# Mutating a nanobody against a YozE SAM-like domain

The starting design is a nanobody whose three binding loops (CDRs) lie against an acidic, largely helical face of a YozE SAM-like domain-containing protein from Lactobacillus.

Target sequence: MSFYEWVNTLEPLNTPEGDLVEDIQRDSNFPVEIDSWVALSTYLPDDDLIQEPAKNLFDAYLEQTQHHTE

Starting nanobody: DVQLVESGGGLVQPGGSLRLSCAASGFTFSKYYMGWFRQAPGKEREFIGAISWNSPRTYYEVSEKGRFTISRDNSKNTLYLQMNSLRPEDTAVYYCAAFRNLYRRYDADYWGQGTLVTVSS

Co-folded model of the target and the binder:
């Protein structure tokens, strides 16, 4: 499951991360191929209001989707 | 037709306070982030802060924390900016904006015409 697909399954909570979830869900130009923190961080503005909740959201994505590589 | 009309600007002495208002019409105010920006002469437009529409969460540029307070009244379609402890560096044209995405706030859907704030002794 991609990050974009995972975000679209979420119900936005009343938190900065939840606001970001809702903003991504409403962003028709969001790059659907983003699959790493570096890619996500590069797409988003270099701005603490966005980068901090984005890191928390991407960490939750990795934890909840647990990549089965090994 | 969409309108955002700022008011409350004027001349104020350093250390003073002003309250700006932004009257909105022509769109569903309660579905938008509302934000304040400013532009000083010769400088780029800079973000001050925003307020979400739901259980409203405020976002402030770090440098403005503690002096400025953003609020909204969805029943009056009005955004407010309370500015305290004003400094000459706060002299600028202040703009309200409506946008649906915080990380694209500089590409807002709607902008007001601006209201001038001058802080001078």
């Amino acid at each position: 499951m991609s990050f974009y697909e995972w975000v679209n399954t979420l119900e936005p909570l009343n938190t900065p991360e939840g606001d970001l979830v809702e903003d991504i869900q409403r962003d028709s130009n969001f790059p659907v191929e983003i699959d790493s923190w570096v890619a996500l961080s590069t797409y988003l503005p270099d701005d603490d209001l966005i980068q901090e909740p984005a890191k928390n959201l991407f960490d939750a994505y990795l934890e909840q989707t647990q990549h089965h590589t090994e | 037709d969409v309108q955002l009309v700022e008011s409350g600007g004027g001349l104020v002495q350093p250390g003073g306070s002003l309250r700006l208002s932004c009257a909105a019409s022509g769109f569903t105010f309660s579905k938008y982030y509302m934000g304040w920006f400013r532009q000083a002469p010769g400088k780029e437009r800079e973000f001050i802060g925003a307020i979400s529409w739901n259980s409203p969460r405020t976002y402030y540029e770090v440098s403005e924390k503690g002096r400025f307070t953003i609020s909204r009244d969805n029943s009056k379609n009005t955004l407010y900016l309370q500015m305290n402890s004003l400094r000459p560096e706060d002299t600028a044209v202040y703009y309200c904006a409506a946008f649906r995405n915080l990380y694209r706030r500089y590409d807002a859907d709607y902008w007001g015409q601006g209201t001038l704030v001058t802080v001078s002794s």

Residues are numbered sequentially along each chain, not by an antibody scheme. In CDR3, binder Tyr103 sits among target Leu20, Asp23, Ile24, Leu44, Pro45 and Ile50 and hydrogen bonds to target Asp27. Binder Arg57, Arg104 and Arg105 form salt bridges with target Asp19, Asp27 and Asp47, respectively.

Every structure and outcome here comes from computed predictions, not from measurement. Each candidate is made from, and compared with, the best design so far, called the parent.

## N101D and L102D

Binder Asn101 and the backbone of Leu102 hydrogen bond to target Asp23, and the leucine touches target Ile50. Predicted binding is far weaker, with no reliable placement. Two added carboxylates probably repel this acidic surface.

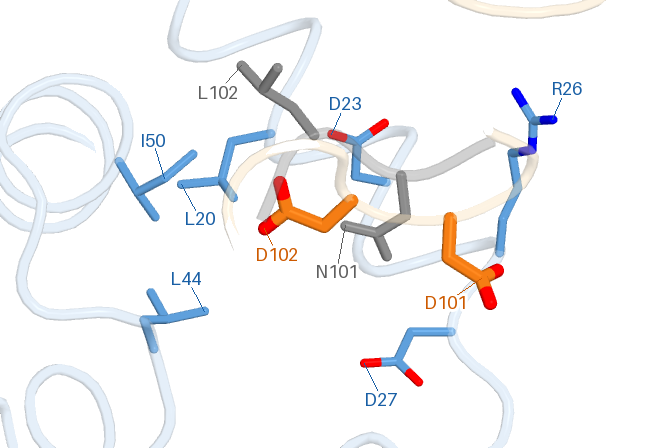
N101D and L102D laid onto the parent's pose near target Asp23 and Ile50, with old side chains gray, new ones orange and target residues blue. Dashes in these pictures mark polar contacts in a single prediction; a bond that most other predictions lack is treated as absent in the text.

## S52D and L102I

Binder Ser52 in CDR2 grazes target Asp19, while Leu102 rests against target Ile50. The pair greatly weakens predicted binding, and no convincing complex emerges. Charge repulsion or isoleucine's branching near the backbone could be responsible.

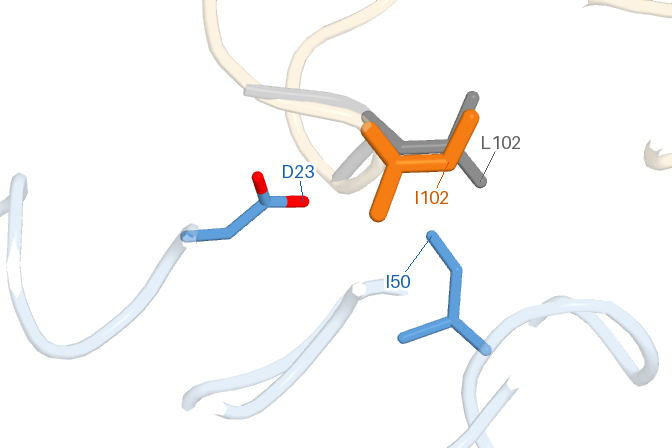
L102I beside target Asp23 and Ile50.

## N101L and R105P

Binder Asn101 bonds to the backbone of target Asp23, and Arg105 pairs with target Asp47. Predicted binding falls steeply. Leucine touches target Asp23 and Asp27, but proline finds no lasting partner, and contacts with target Ile24 and Leu49 are lost elsewhere. Proline may distort CDR3.

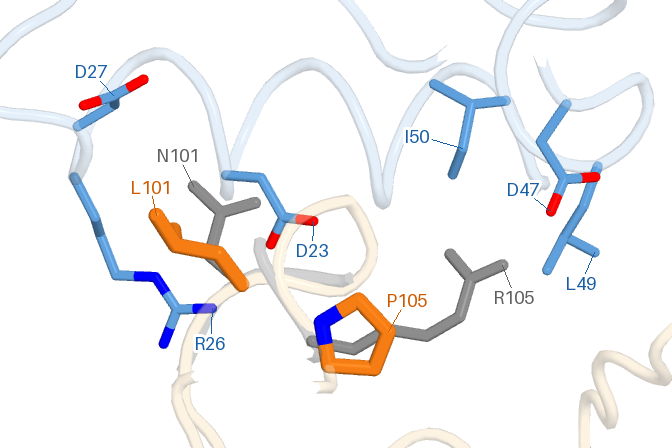
N101L and R105P with target Asp23, Asp27 and Asp47.

## Y59L and R104Y

Binder Tyr59 in CDR2 bonds to target Asp19 and touches Leu49, while binder Arg104 engages target Asp27 and Tyr43. This candidate has weaker predicted binding. The new tyrosine keeps the bond to target Tyr43, but the leucine loses contact. Binder Tyr60 takes over its neighbor's partners and Arg57 loses some of its own, suggesting an unfavorable shift in CDR2.

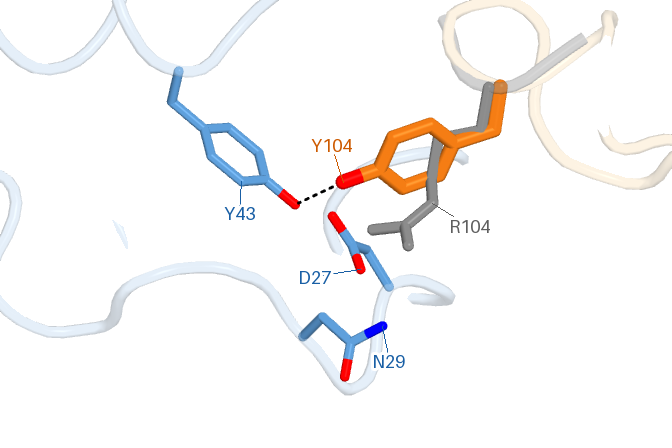
R104Y near target Asp27, Asn29 and Tyr43.

## Y103W and R105N

Binder Tyr103 fills the target's hydrophobic pocket, and Arg105 bridges to target Asp47. Predicted binding is much weaker, and the nanobody has no dependable pose. Tryptophan may be too bulky, though its effect is not isolated.

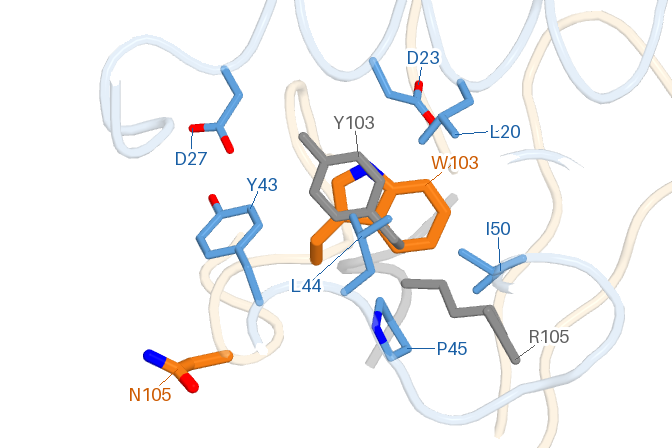
Y103W and R105N with target Leu20, Asp27, Leu44 and Ile50.

## F29D

Binder Phe29 in CDR1 makes no consistent target contact. Predicted binding is essentially unchanged, and the parent stays. Aspartate also stays clear of the target, which likely explains the tolerance despite small contact changes elsewhere.

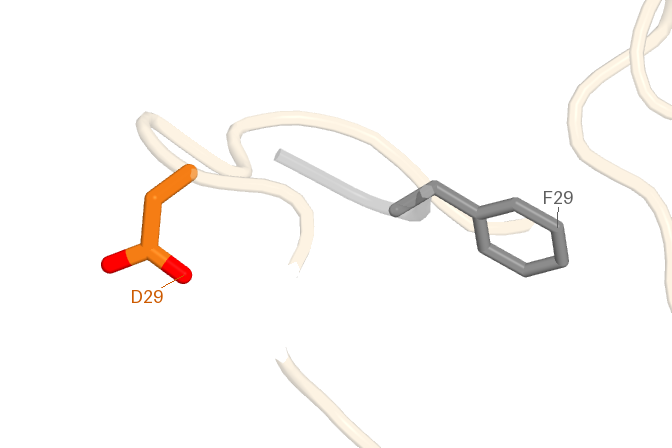
F29D with the parent laid onto the new pose and no target residue near enough to draw.

## Y103H and R104Y

Binder Tyr103 and Arg104 both engage target Asp27, by a hydrogen bond and a salt bridge. Replacing them leaves predicted binding far weaker, without a trustworthy pose. The smaller, more polar histidine probably fills the pocket poorly.

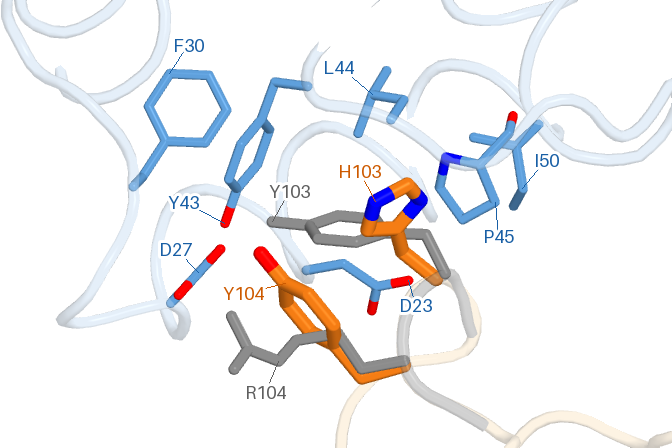
Y103H and R104Y laid onto the parent's pose near target Asp27, Tyr43 and Leu44.

## R100I and Y103F

Binder Arg100 lies against the like-charged target Arg26, and binder Tyr103 bonds to target Asp27. Predicted binding drops sharply. Isoleucine still touches target Arg26, and phenylalanine still occupies the pocket but cannot make the hydrogen bond. The missing hydroxyl is a plausible cause, although R100I may contribute.

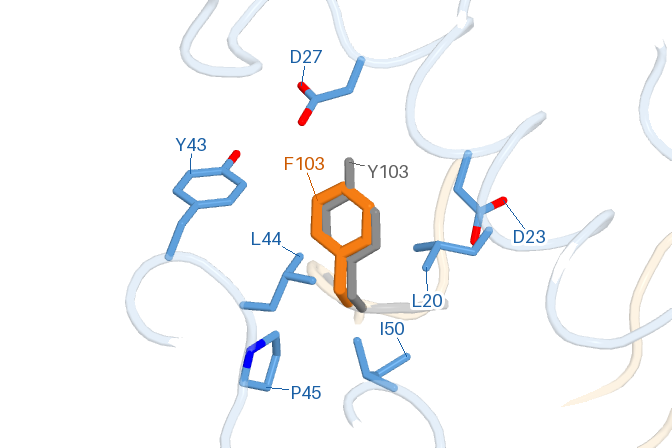
Y103F among target Leu20, Asp27, Leu44 and Ile50.

## N101D and Y103F

Binder Asn101 and Tyr103 hydrogen bond to target Asp23 and Asp27, respectively. The result is far weaker predicted binding. The nanobody relocates, putting Phe103 against target Leu10, Leu13, Glu17 and Leu57. An added negative charge and a lost hydroxyl may together disfavor the original site.

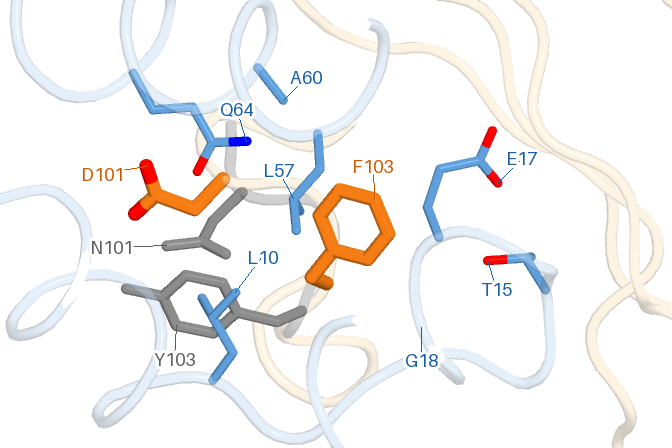
Y103F and N101D near target Leu10, Leu57 and Gln64, with the parent laid onto the new pose.

## Y33W and R105T

Binder Tyr33 in CDR1 bonds to target Asp23, and Arg105 pairs with target Asp47. Binding is predicted to be much weaker. With no reliable structure, contacts cannot show which mutation does the damage.

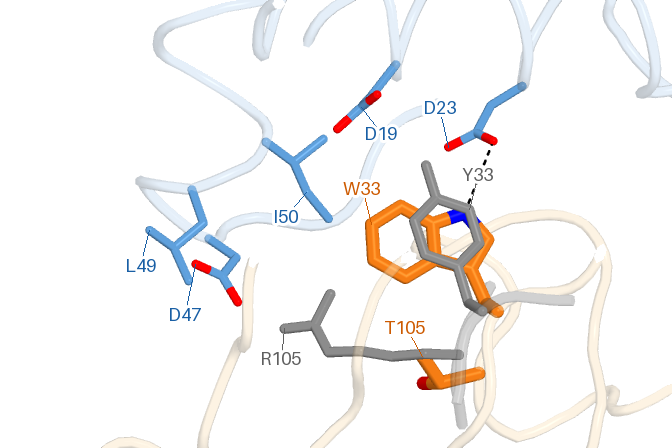
Y33W and R105T with target Asp19, Asp23 and Asp47.

## R104S

Binder Arg104 forms a salt bridge with target Asp27 and a hydrogen bond with target Tyr43. Predicted binding holds about level, and the parent is retained. Serine makes neither interaction, so these attractive-looking contacts apparently add little overall.

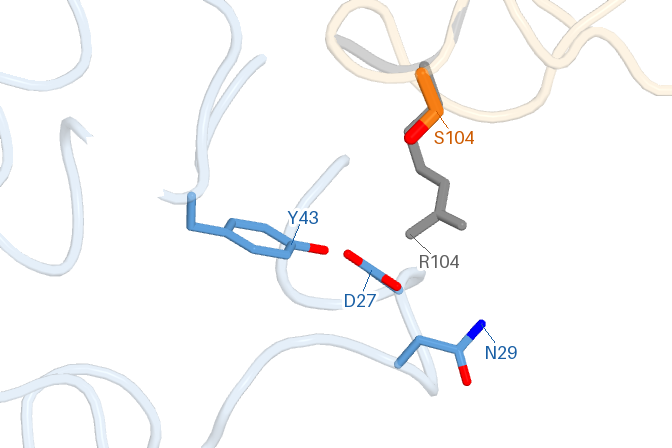
R104S near target Asp27, Asn29 and Tyr43.

## N101F

Binder Asn101 touches target Asp23 and bonds to its backbone. Predicted binding is stronger, and this candidate becomes the parent. Phenylalanine lies across target Asp23, Arg26 and Asp27, while binder Tyr103 gains contact with target Phe30. Charged side chains have carbon stems that a ring can cover, and this broader packing seems to outweigh the lost bond.

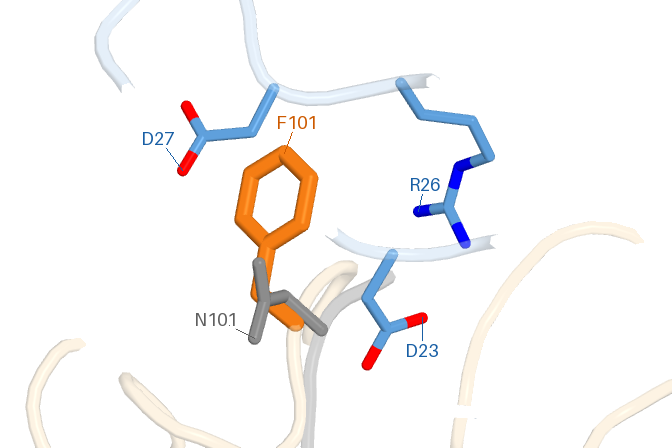
N101F beside target Asp23, Arg26 and Asp27.

## Y103H and R105Q

Binder Tyr103 occupies the pocket, now including target Phe30, and Arg105 pairs with target Asp47. Predicted binding weakens greatly, leaving no credible pose. This second histidine result supports a need for tyrosine, though both involve another mutation.

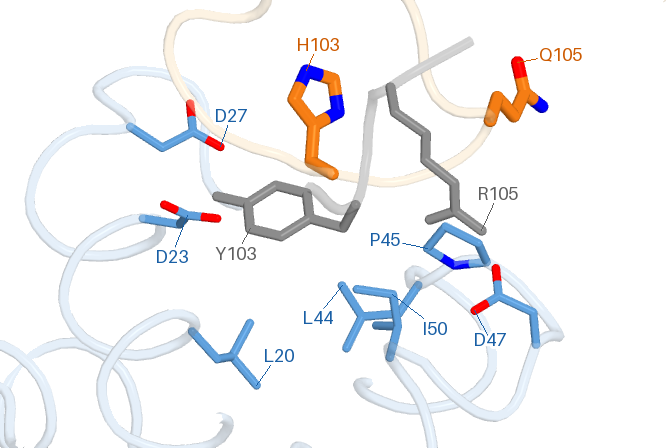
Y103H and R105Q laid onto the parent's pose near target Leu20, Asp27 and Asp47.

## R57Y

Binder Arg57 in CDR2 bonds to target Asn14, lies along Thr15 and Pro16, and bridges to Asp19. Predicted binding is weaker. Tyrosine keeps only the contact with target Pro16, suggesting that arginine's charge and hydrogen bonds matter here.

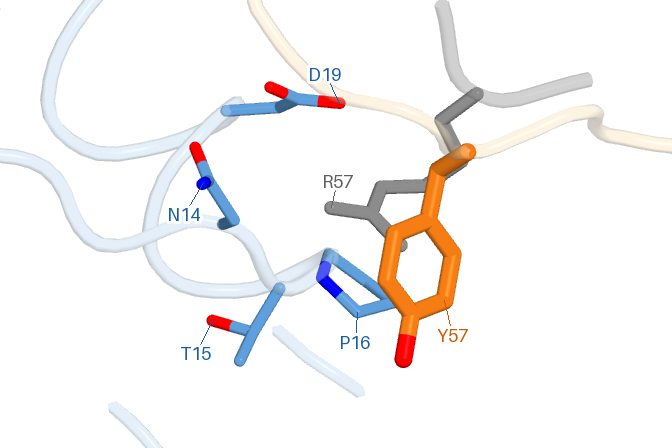
R57Y with target Asn14, Thr15, Pro16 and Asp19.

## S52R and P56S

Binder Ser52 only brushes target Asp19, and Pro56 has no regular partner. Together the mutations strengthen predicted binding, and both are carried forward. Arg52 forms salt bridges with target Asp19, Glu22 and Asp23, whereas Ser56 just skims target Asn14. Matching the acidic cluster is the likely benefit, but neither mutation is tested alone.

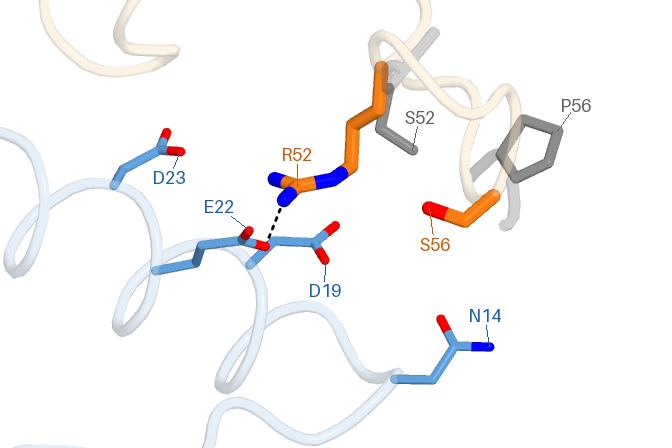
S52R and P56S with target Asn14, Asp19, Glu22 and Asp23.

## R100K and Y106S

Binder Arg100 makes a backbone hydrogen bond to target Arg26 despite their like charges, and binder Tyr106 has no stable contact. Predicted binding comes out weaker. Lysine keeps the bond and serine stays off the target, so the contacts do not explain the loss.

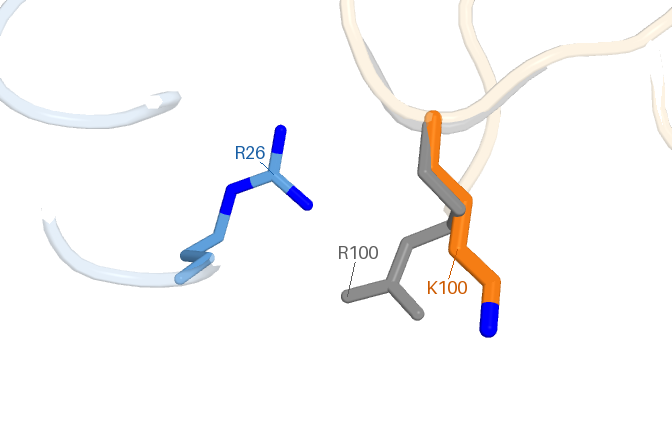
R100K beside target Arg26.

## S56D and R105Y

Binder Ser56 scarcely reaches target Asn14, and Arg105 pairs with target Asp47. Stronger predicted binding makes this candidate the new parent. Asp56 has no persistent contact, while Tyr105 rests on target Pro45 and Asp47 and hydrogen bonds to the latter. Binder Tyr106 also reaches target Pro45. The added packing may outweigh both the lost salt bridge and the approach of binder Glu61 to target Asp47, although S56D could contribute.

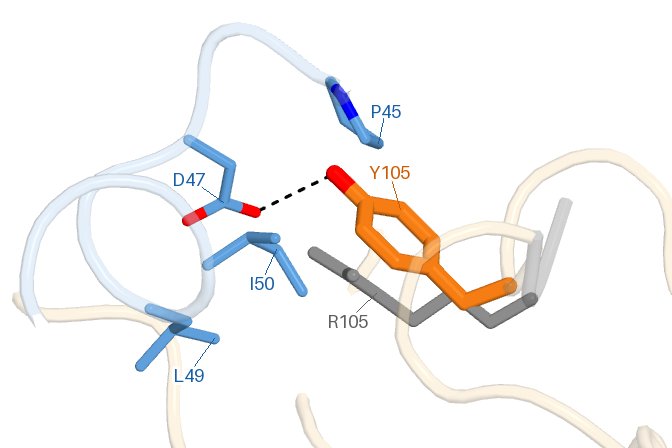
R105Y near target Pro45, Asp47, Leu49 and Ile50.

## The resulting design

The best design overall carries S52R, P56D, N101F and R105Y. Its interface is modelled with confidence, and its predicted binding is far stronger than the starting nanobody's.

Final sequence: DVQLVESGGGLVQPGGSLRLSCAASGFTFSKYYMGWFRQAPGKEREFIGAIRWNSDRTYYEVSEKGRFTISRDNSKNTLYLQMNSLRPEDTAVYYCAAFRFLYRYYDADYWGQGTLVTVSS

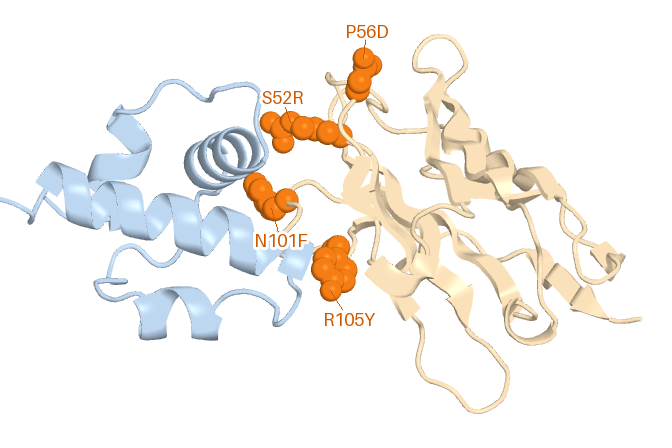
The final complex, with the target pale blue, the binder pale orange and side chains that differ from the start as orange spheres.

## What this target wants from a binder

The predictions favor an aromatic CDR3 built around Tyr103, which combines hydrophobic packing with a hydrogen bond to target Asp27. Every candidate replacing it fares far worse, though each carries a second mutation. Around it, the favored binder has Phe101 across the target helix, Leu102 against target Ile50, and Tyr105 against target Pro45 and Asp47.

In CDR2, the predictions favor arginines at 52 and 57, facing the target's acidic cluster around Asp19. Binder Tyr33 and Tyr59 supply further hydrogen bonds to those acids. Binder positions 29 and 104 appear more forgiving.

The changes to avoid are those seen in candidates with weaker predicted binding: replacing binder Tyr103 or Arg57 and, on evidence from paired mutations, placing aspartate at 52, 101 or 102, or proline at 105.